# Swaps in a nanobody against an EFTs/EF1B dimerisation domain-containing protein

The target was Translation elongation factor EFTs/EF1B dimerisation domain-containing protein.

Target sequence: MHKVIHTYTHPGGQVGVMVEASCETDFAGRTDVFGTFVHDVALQVAAMAPESVEKLMAQDYVKDGSRTIAGLLAAVKEELKEDCAITRFVRWYTVEETKV

Starting nanobody, numbered sequentially along the chain: EVQLVESGGGLVEAGGSLRLSCVASGLTRIIIIAAWFRQVPGQEREFVSHINWDDGSTYYADSVKGRFTISRDNAKNAMYLQMNELKPDDTAVYYCAAVLRDASSPSSYYGTEFWGQGTQVTVSS

A model of the two together, with the target as the first chain:
Amino acid sequence: MHKVIHTYTHPGGQVGVMVEASCETDFAGRTDVFGTFVHDVALQVAAMAPESVEKLMAQDYVKDGSRTIAGLLAAVKEELKEDCAITRFVRWYTVEETKV
Amino acid sequence: EVQLVESGGGLVEAGGSLRLSCVASGLTRIIIIAAWFRQVPGQEREFVSHINWDDGSTYYADSVKGRFTISRDNAKNAMYLQMNELKPDDTAVYYCAAVLRDASSPSSYYGTEFWGQGTQVTVSS
């Protein structure tokens, strides 16, 4: 099993994302097909702030609303002929100071 | 245009050996990782072995470990699979594959995958 962490900071520096993704082989994990998908997921998380991987998979893709994130993943799996997944993510955003 | 060409497949008795070759041509890109996969008609493609081009490190599927050896020749842009102690279960079409990155992207982790046409290996009992 191959795993990678991809990071993205939105222009302006107010939102940051880490996405962990997996596939079966290191070979598939080095392809542009896999890398583009993981980057697109990071952009999606930054833009839409999904609450979970399940919610993320159900979202309409921000760059092409005719497709869901699950649909993008299915296409990646078909092209690579491997099982792939988004395993977890975090999204940070800058917050105003609050009273403790 | 990048092309990968396999050779060395054929018919061999169980317990025998074959050496597969894969030669890359048309390279305007840099090889990141190269691999062998195999497929039996009606089944999903199975990973066999890979070699990382940067450090030469290798990895093998459990089903072939200790019997198969992957190697490379950087000067010829070639890789090889030495298959020893062949079993009927090793019968498949063997594909070479490689991921290449654009030379103008010196820190790219990812690249484009290229595949050969496949070579048949048949192991008789």

All structures were computer models of the nanobody with its target, and the binding outcomes were predicted from them rather than measured.

## A35M

The first candidate replaced the nanobody's Ala35, a CDR1 residue that lay against the target's Phe27, with methionine. The swap was predicted to diminish binding, and the starting design remained the parent sequence. Met35 still touched Phe27, but framework residues Phe37 and Phe47 lost their contacts with the target's Phe27 and Thr25, respectively. The longer side chain probably crowded its neighbors away.

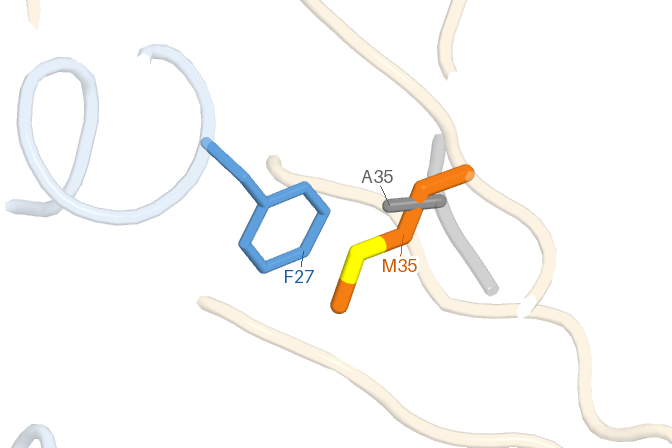
A35M is shown beside Phe27, with the old side chain in gray, the new one in orange and the target in blue. In every panel, a dashed line is a polar contact in that particular model; some don't hold up in repeat predictions, and the text doesn't count them.

## Y109N

In CDR3, Tyr109 rested on the target's Arg30 and hydrogen-bonded to it through the backbone. With asparagine here, predicted binding was essentially unchanged, and the swap was not adopted. Asn109 gave up the packing but kept the backbone bond, suggesting that the ring contributed little in this design.

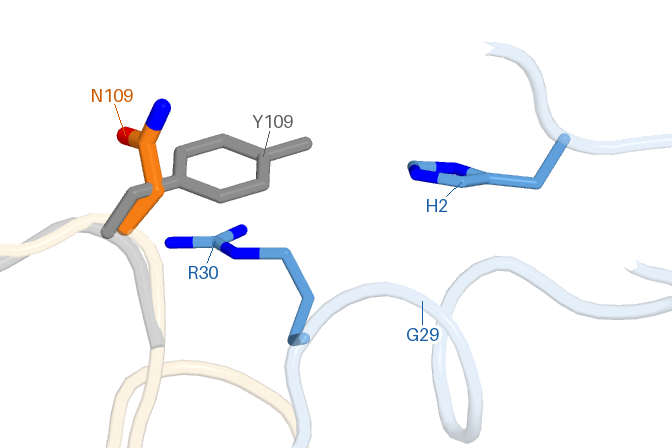
Y109N is shown with the target's His2, Gly29 and Arg30.

## T112E

Thr112 in CDR3, which formed a hydrogen bond with the target's Asp32, became glutamate. This candidate was expected to be a stronger binder and became the parent sequence. Glu112 only grazed Asp32, so a hydrogen bond had been lost and an acid placed near another acid. These contacts did not explain the gain.

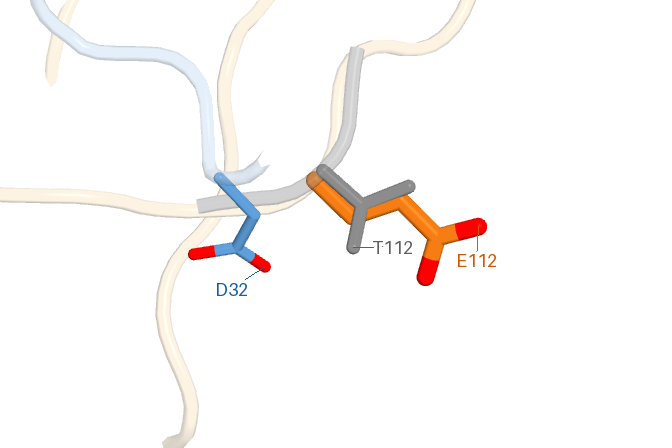
T112E is shown with the target's Asp32.

## Y110M

Methionine took the place of Tyr110, a CDR3 residue that spread across the target's Gly29, Arg30, Thr31, Asp32 and Gly35. The change was predicted to diminish binding and was set aside. Met110 reached only Arg30 and Gly35, although the nanobody's Asn52 gained a hydrogen bond to Arg30. Glycines leave a helix surface exposed, and a broad ring probably covered it better than a narrow, flexible chain.

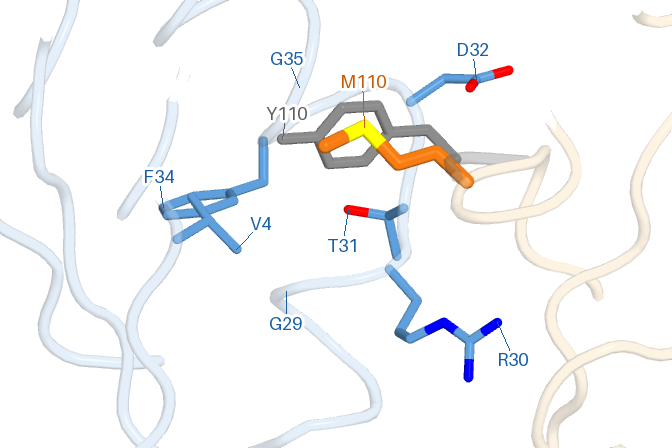
Y110M is shown with target residues Val4, Gly29 to Asp32, Phe34 and Gly35.

## Y109V

In the current parent sequence, Tyr109 hydrogen-bonded to the target's His2 in addition to its packing and backbone bond with Arg30. Swapping it for valine gave what was expected to be a weaker binder, so tyrosine stayed. Only the backbone bond survived. Asparagine had been tolerated with that same lone bond, so valine's branching next to the backbone may have suited the loop poorly, or the ring may have mattered more after T112E.

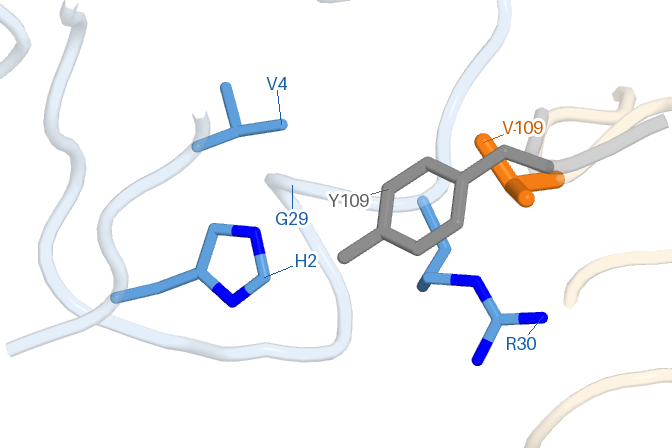
Y109V is shown with the target's His2, Val4, Gly29 and Arg30.

## Y110V

Valine was next tried at Tyr110, whose ring covered the target from Gly29 to Asp32 and extended to Gly35. This swap was predicted to diminish binding, and the parent sequence was kept. Val110 touched Arg30, Thr31 and Asp32 but neither glycine, and was probably too short to span the patch.

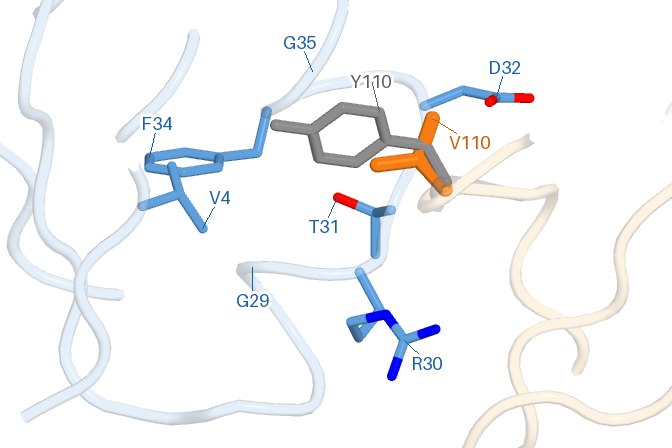
Y110V is shown with target residues Val4, Gly29 to Asp32, Phe34 and Gly35.

## G111T

Gly111 in CDR3 used its backbone to hydrogen-bond with the backbones of the target's Arg30 and Asp32, and made a further bond to Asp32. The threonine candidate was expected to be a far weaker binder and was dropped. Modeling found no reliable placement for it on the target. Such a close approach between main chains may have left no room for a side chain.

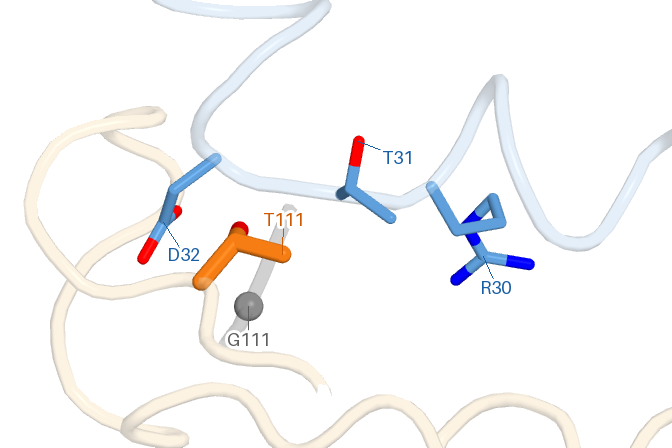
G111T is laid onto the earlier design's pose, beside the target's Arg30, Thr31 and Asp32.

## A97L and E112Q

This candidate changed two CDR3 residues: Ala97, which contacted the target's Phe27, became leucine, and Glu112, which brushed Asp32, became glutamine. Together they were predicted to diminish binding, and neither was kept. Both new residues retained the old contacts, while the nanobody's Glu113 left the target's Thr31 and was no longer near Glu79. Leucine's bulk may have shifted the loop, but the effects of the two swaps could not be separated.

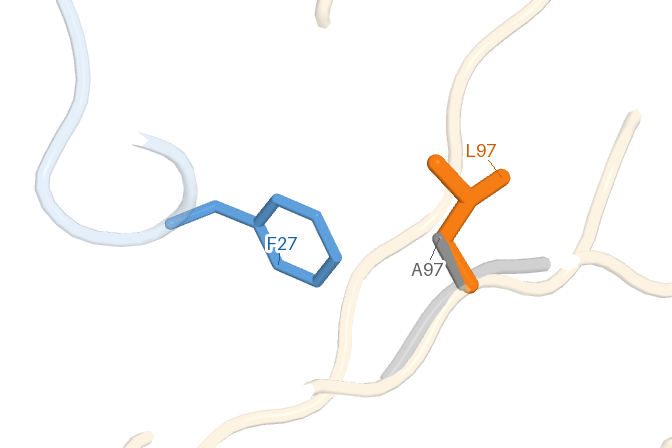
A97L is shown with the target's Phe27.

## S108P and E113A

Proline replaced Ser108, which had no lasting contact with the target. Alanine replaced Glu113, also in CDR3, which leaned on the target's Phe27 and Thr31 and sat near its negatively charged Glu79. The pair was predicted to boost binding, and both swaps entered the parent sequence.

Pro108 lightly touched Arg30, while Ala113 kept the Phe27 contact and gave up Thr31. Removing the acid probably relieved repulsion from Glu79, and proline may have stiffened the loop. Neither swap was tested alone.

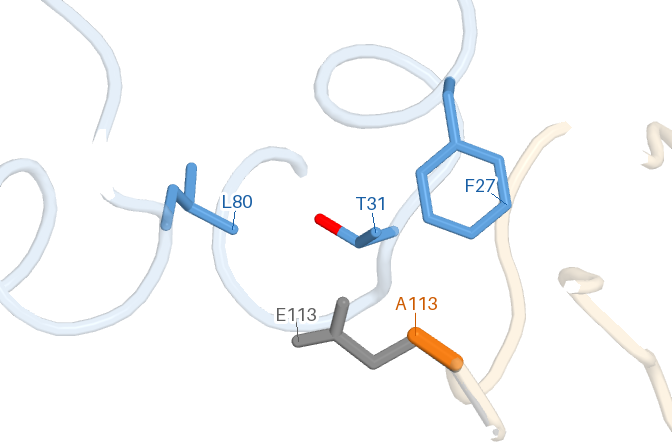
E113A is shown with the target's Phe27, Thr31 and Leu80.

## Y109F

Phenylalanine was substituted for Tyr109, which hydrogen-bonded to the target's His2 and met Arg30 through both ring and backbone. Predicted binding held about level, and the parent sequence stayed as it was. Phe109 preserved the Arg30 interactions but, lacking a hydroxyl, lost the bond to His2. That bond therefore appeared to add little.

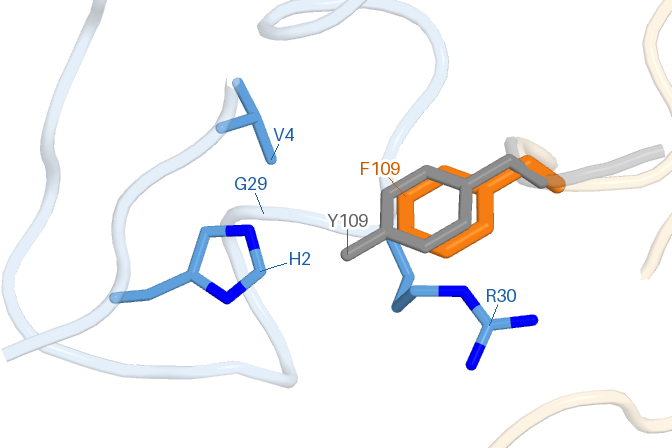
Y109F is shown with the target's His2, Val4, Gly29 and Arg30.

## G111E

Here glutamate replaced Gly111, whose backbone bonded to the target's Arg30 and Asp32. The swap was predicted to diminish binding sharply and was discarded. As with threonine, the models did not settle on a dependable arrangement of the complex. A negative charge beside Asp32 may have compounded the problem of fitting in any side chain.

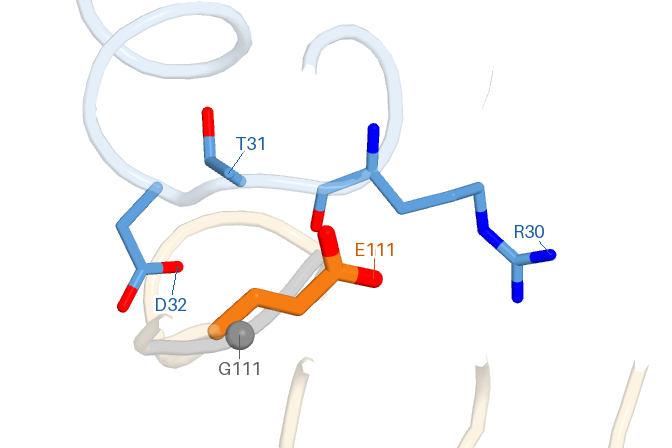
G111E is overlaid on the earlier design's pose, with the target's Arg30, Thr31 and Asp32.

## N52Y

Asn52 in CDR2, which made only glancing contact with the target's Arg30, became tyrosine. The result was expected to be a stronger binder and took over as the parent sequence. Tyr52 lay against both Asp26 and Arg30 and hydrogen-bonded to Asp26. Tyrosine probably suited this spot because its ring could reach and cover both side chains, while its hydroxyl offered a partner for an acidic group.

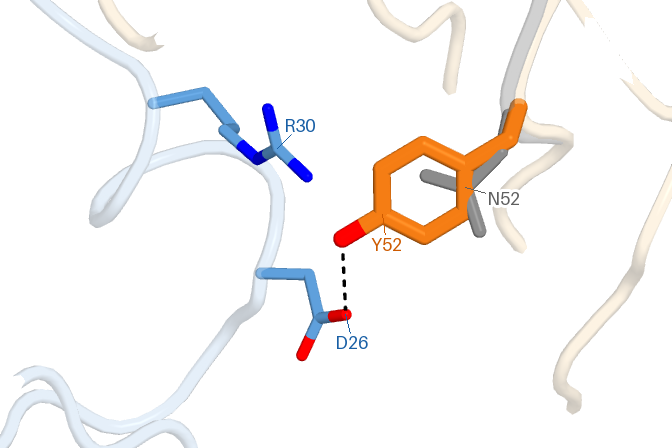
N52Y is shown with the target's Asp26 and Arg30.

## V99Y and E112D

Val99 in CDR3, nestled against the target's Phe27, Arg30 and Thr31, became tyrosine, while Glu112, at the fringe of Asp32, became aspartate. A far weaker binder was expected from this combination, and the parent sequence was retained. No trustworthy model of the complex emerged. Tyrosine may have overfilled valine's space, although the shorter acid near Asp32 could also have contributed.

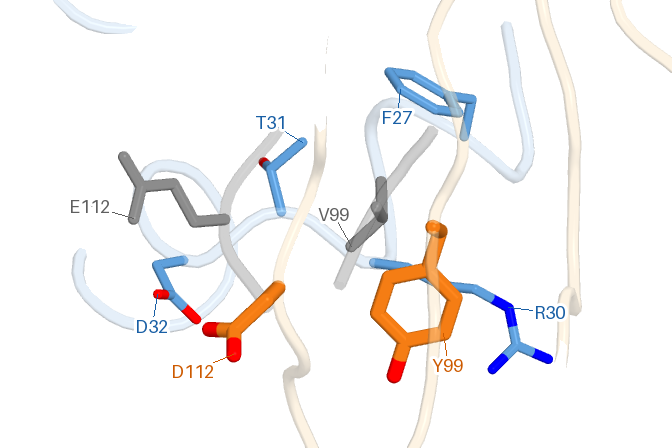
V99Y and E112D are shown with the target's Phe27, Arg30, Thr31 and Asp32.

## Y110P

By this point Tyr110 lay over the target's Gly29, Arg30, Thr31 and Gly35. Changing it to proline was predicted to diminish binding, so it was not carried forward. Pro110 merely skimmed Arg30, Thr31 and Asp32, though the nanobody's Tyr52 gained a hydrogen bond to Arg30. That bond apparently did not make up for the lost coverage.

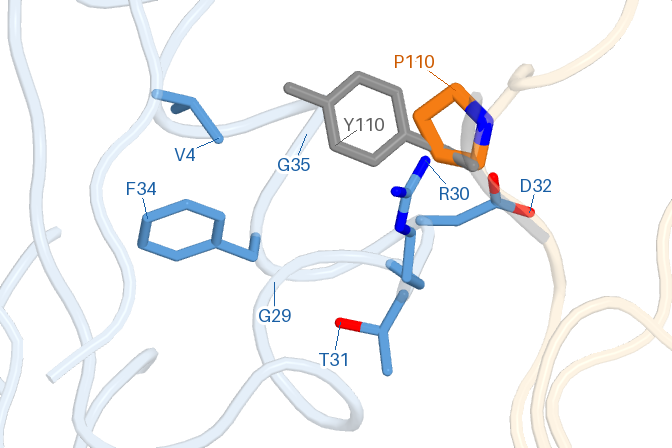
Y110P is shown with target residues Val4, Gly29 to Asp32, Phe34 and Gly35.

## Y110A

Alanine removed the ring with which Tyr110 contacted the target's Gly29, Arg30, Thr31 and Gly35. The candidate was expected to be a weaker binder and was passed over. Ala110 had only faint contact with Arg30 and Asp32. The nanobody's Ile32 also came away from Arg30, and its Val99 from Thr31, suggesting that the ring had helped seat other residues.

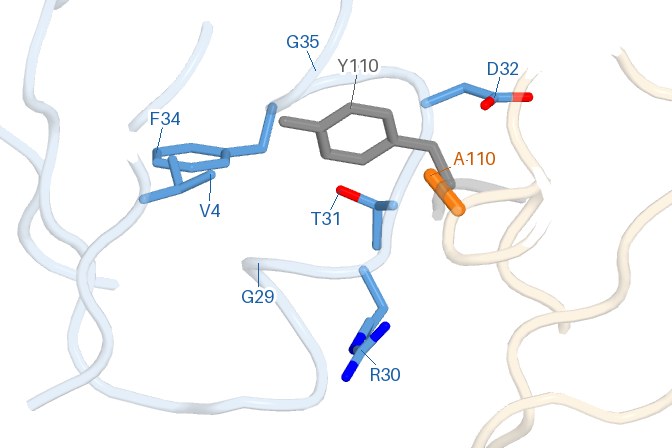
Y110A is shown with target residues Val4, Gly29 to Asp32, Phe34 and Gly35.

## G111N

Asparagine was placed at Gly111, the residue pairing with the main chain of the target's Arg30 and Asp32. This was predicted to diminish binding greatly, and glycine stayed. Asn111 kept the main-chain pairing but lost the additional bond to Asp32. Elsewhere, the nanobody's Tyr52 no longer rested on Arg30, nor its Val99 on Thr31. Even with the pairing intact, a side chain here seemed to disturb the surrounding fit.

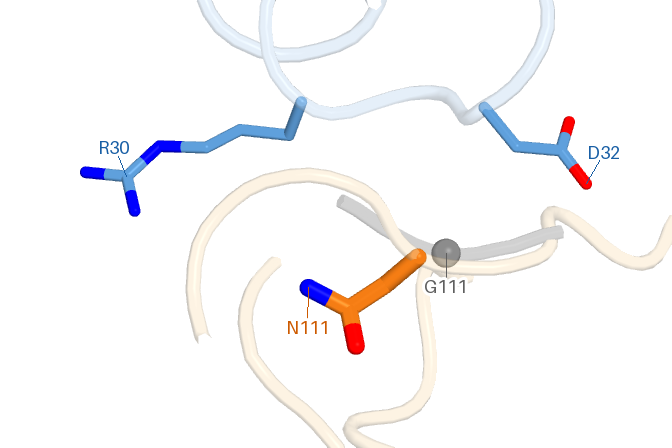
G111N is shown with the target's Arg30 and Asp32.

## V99L and Y110F

Leucine replaced Val99, which touched the target's Phe27, Arg30 and Thr31, and phenylalanine replaced Tyr110, which touched Gly29, Arg30, Thr31 and Gly35. The candidate was expected to be a much weaker binder, and neither swap was adopted.

Leu99 kept valine's contacts, and Phe110 traded Gly29 for Asp32. The nanobody's Ile32 lost contact with Arg30, and Gly111 lost its additional bond to Asp32. Extra bulk at 99, the missing hydroxyl at 110, or both may have moved the loop.

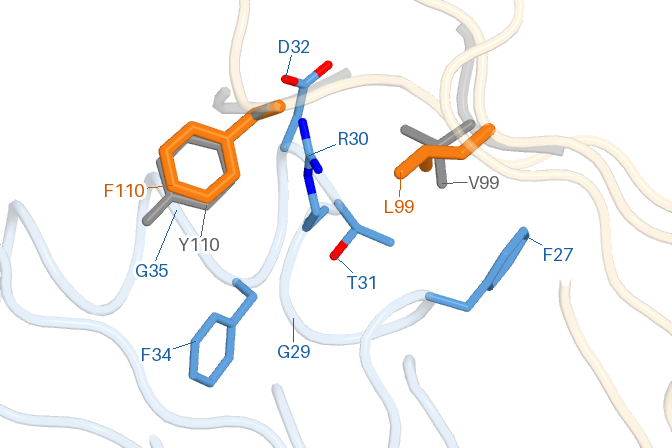
Y110F and V99L are shown with target residues Phe27, Gly29 to Asp32, Phe34 and Gly35.

## The final design

The best design carried N52Y, S108P, T112E and E113A. It was expected to be a far stronger binder than the starting nanobody, and its interface was modeled with confidence.

Final sequence: EVQLVESGGGLVEAGGSLRLSCVASGLTRIIIIAAWFRQVPGQEREFVSHIYWDDGSTYYADSVKGRFTISRDNAKNAMYLQMNELKPDDTAVYYCAAVLRDASSPSPYYGEAFWGQGTQVTVSS

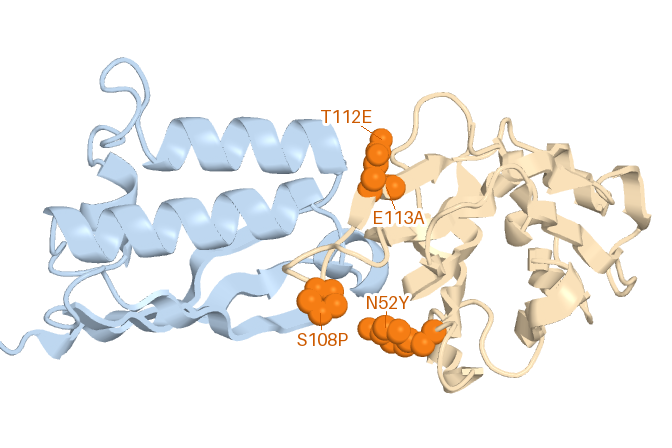
The whole final complex is shown with the target in pale blue, the nanobody in pale orange and the side chains that differ from the start as orange spheres.

## What the predictions favored against this target

The interface centered on the target's Asp26 to Asp32, a largely helical stretch. Its Phe27 was surrounded by the nanobody's Ile33, Ala35, Phe37, Ala97, Val99, Ala113 and Trp115. The predictions favored keeping small nonpolar residues at 35, 97 and 99. Every candidate that enlarged one of them fared worse, though only A35M was tested alone. At the edges, the framework's Phe47 met the target's Thr25, and its Arg45 met Leu80 and Lys81.

Around the target's Arg30, the predictions favored tyrosine at nanobody position 52, where it also bonded to Asp26, and at 110, where it covered Gly29 and Gly35. Position 109 kept its backbone bond to Arg30 in every variant there, and tolerated phenylalanine or asparagine but not valine. Glycine at 111, bonded to the target's Arg30 and Asp32, appeared the strictest requirement.

Nearby in CDR3, the predictions favored Pro108 and Ala113 as a pair, which removed an acid from beside the target's Glu79. They also favored glutamate over threonine at 112, for reasons the contacts left unclear. The changes to avoid were added bulk around the target's Phe27, loss of the ring at nanobody position 110, and a side chain at 111.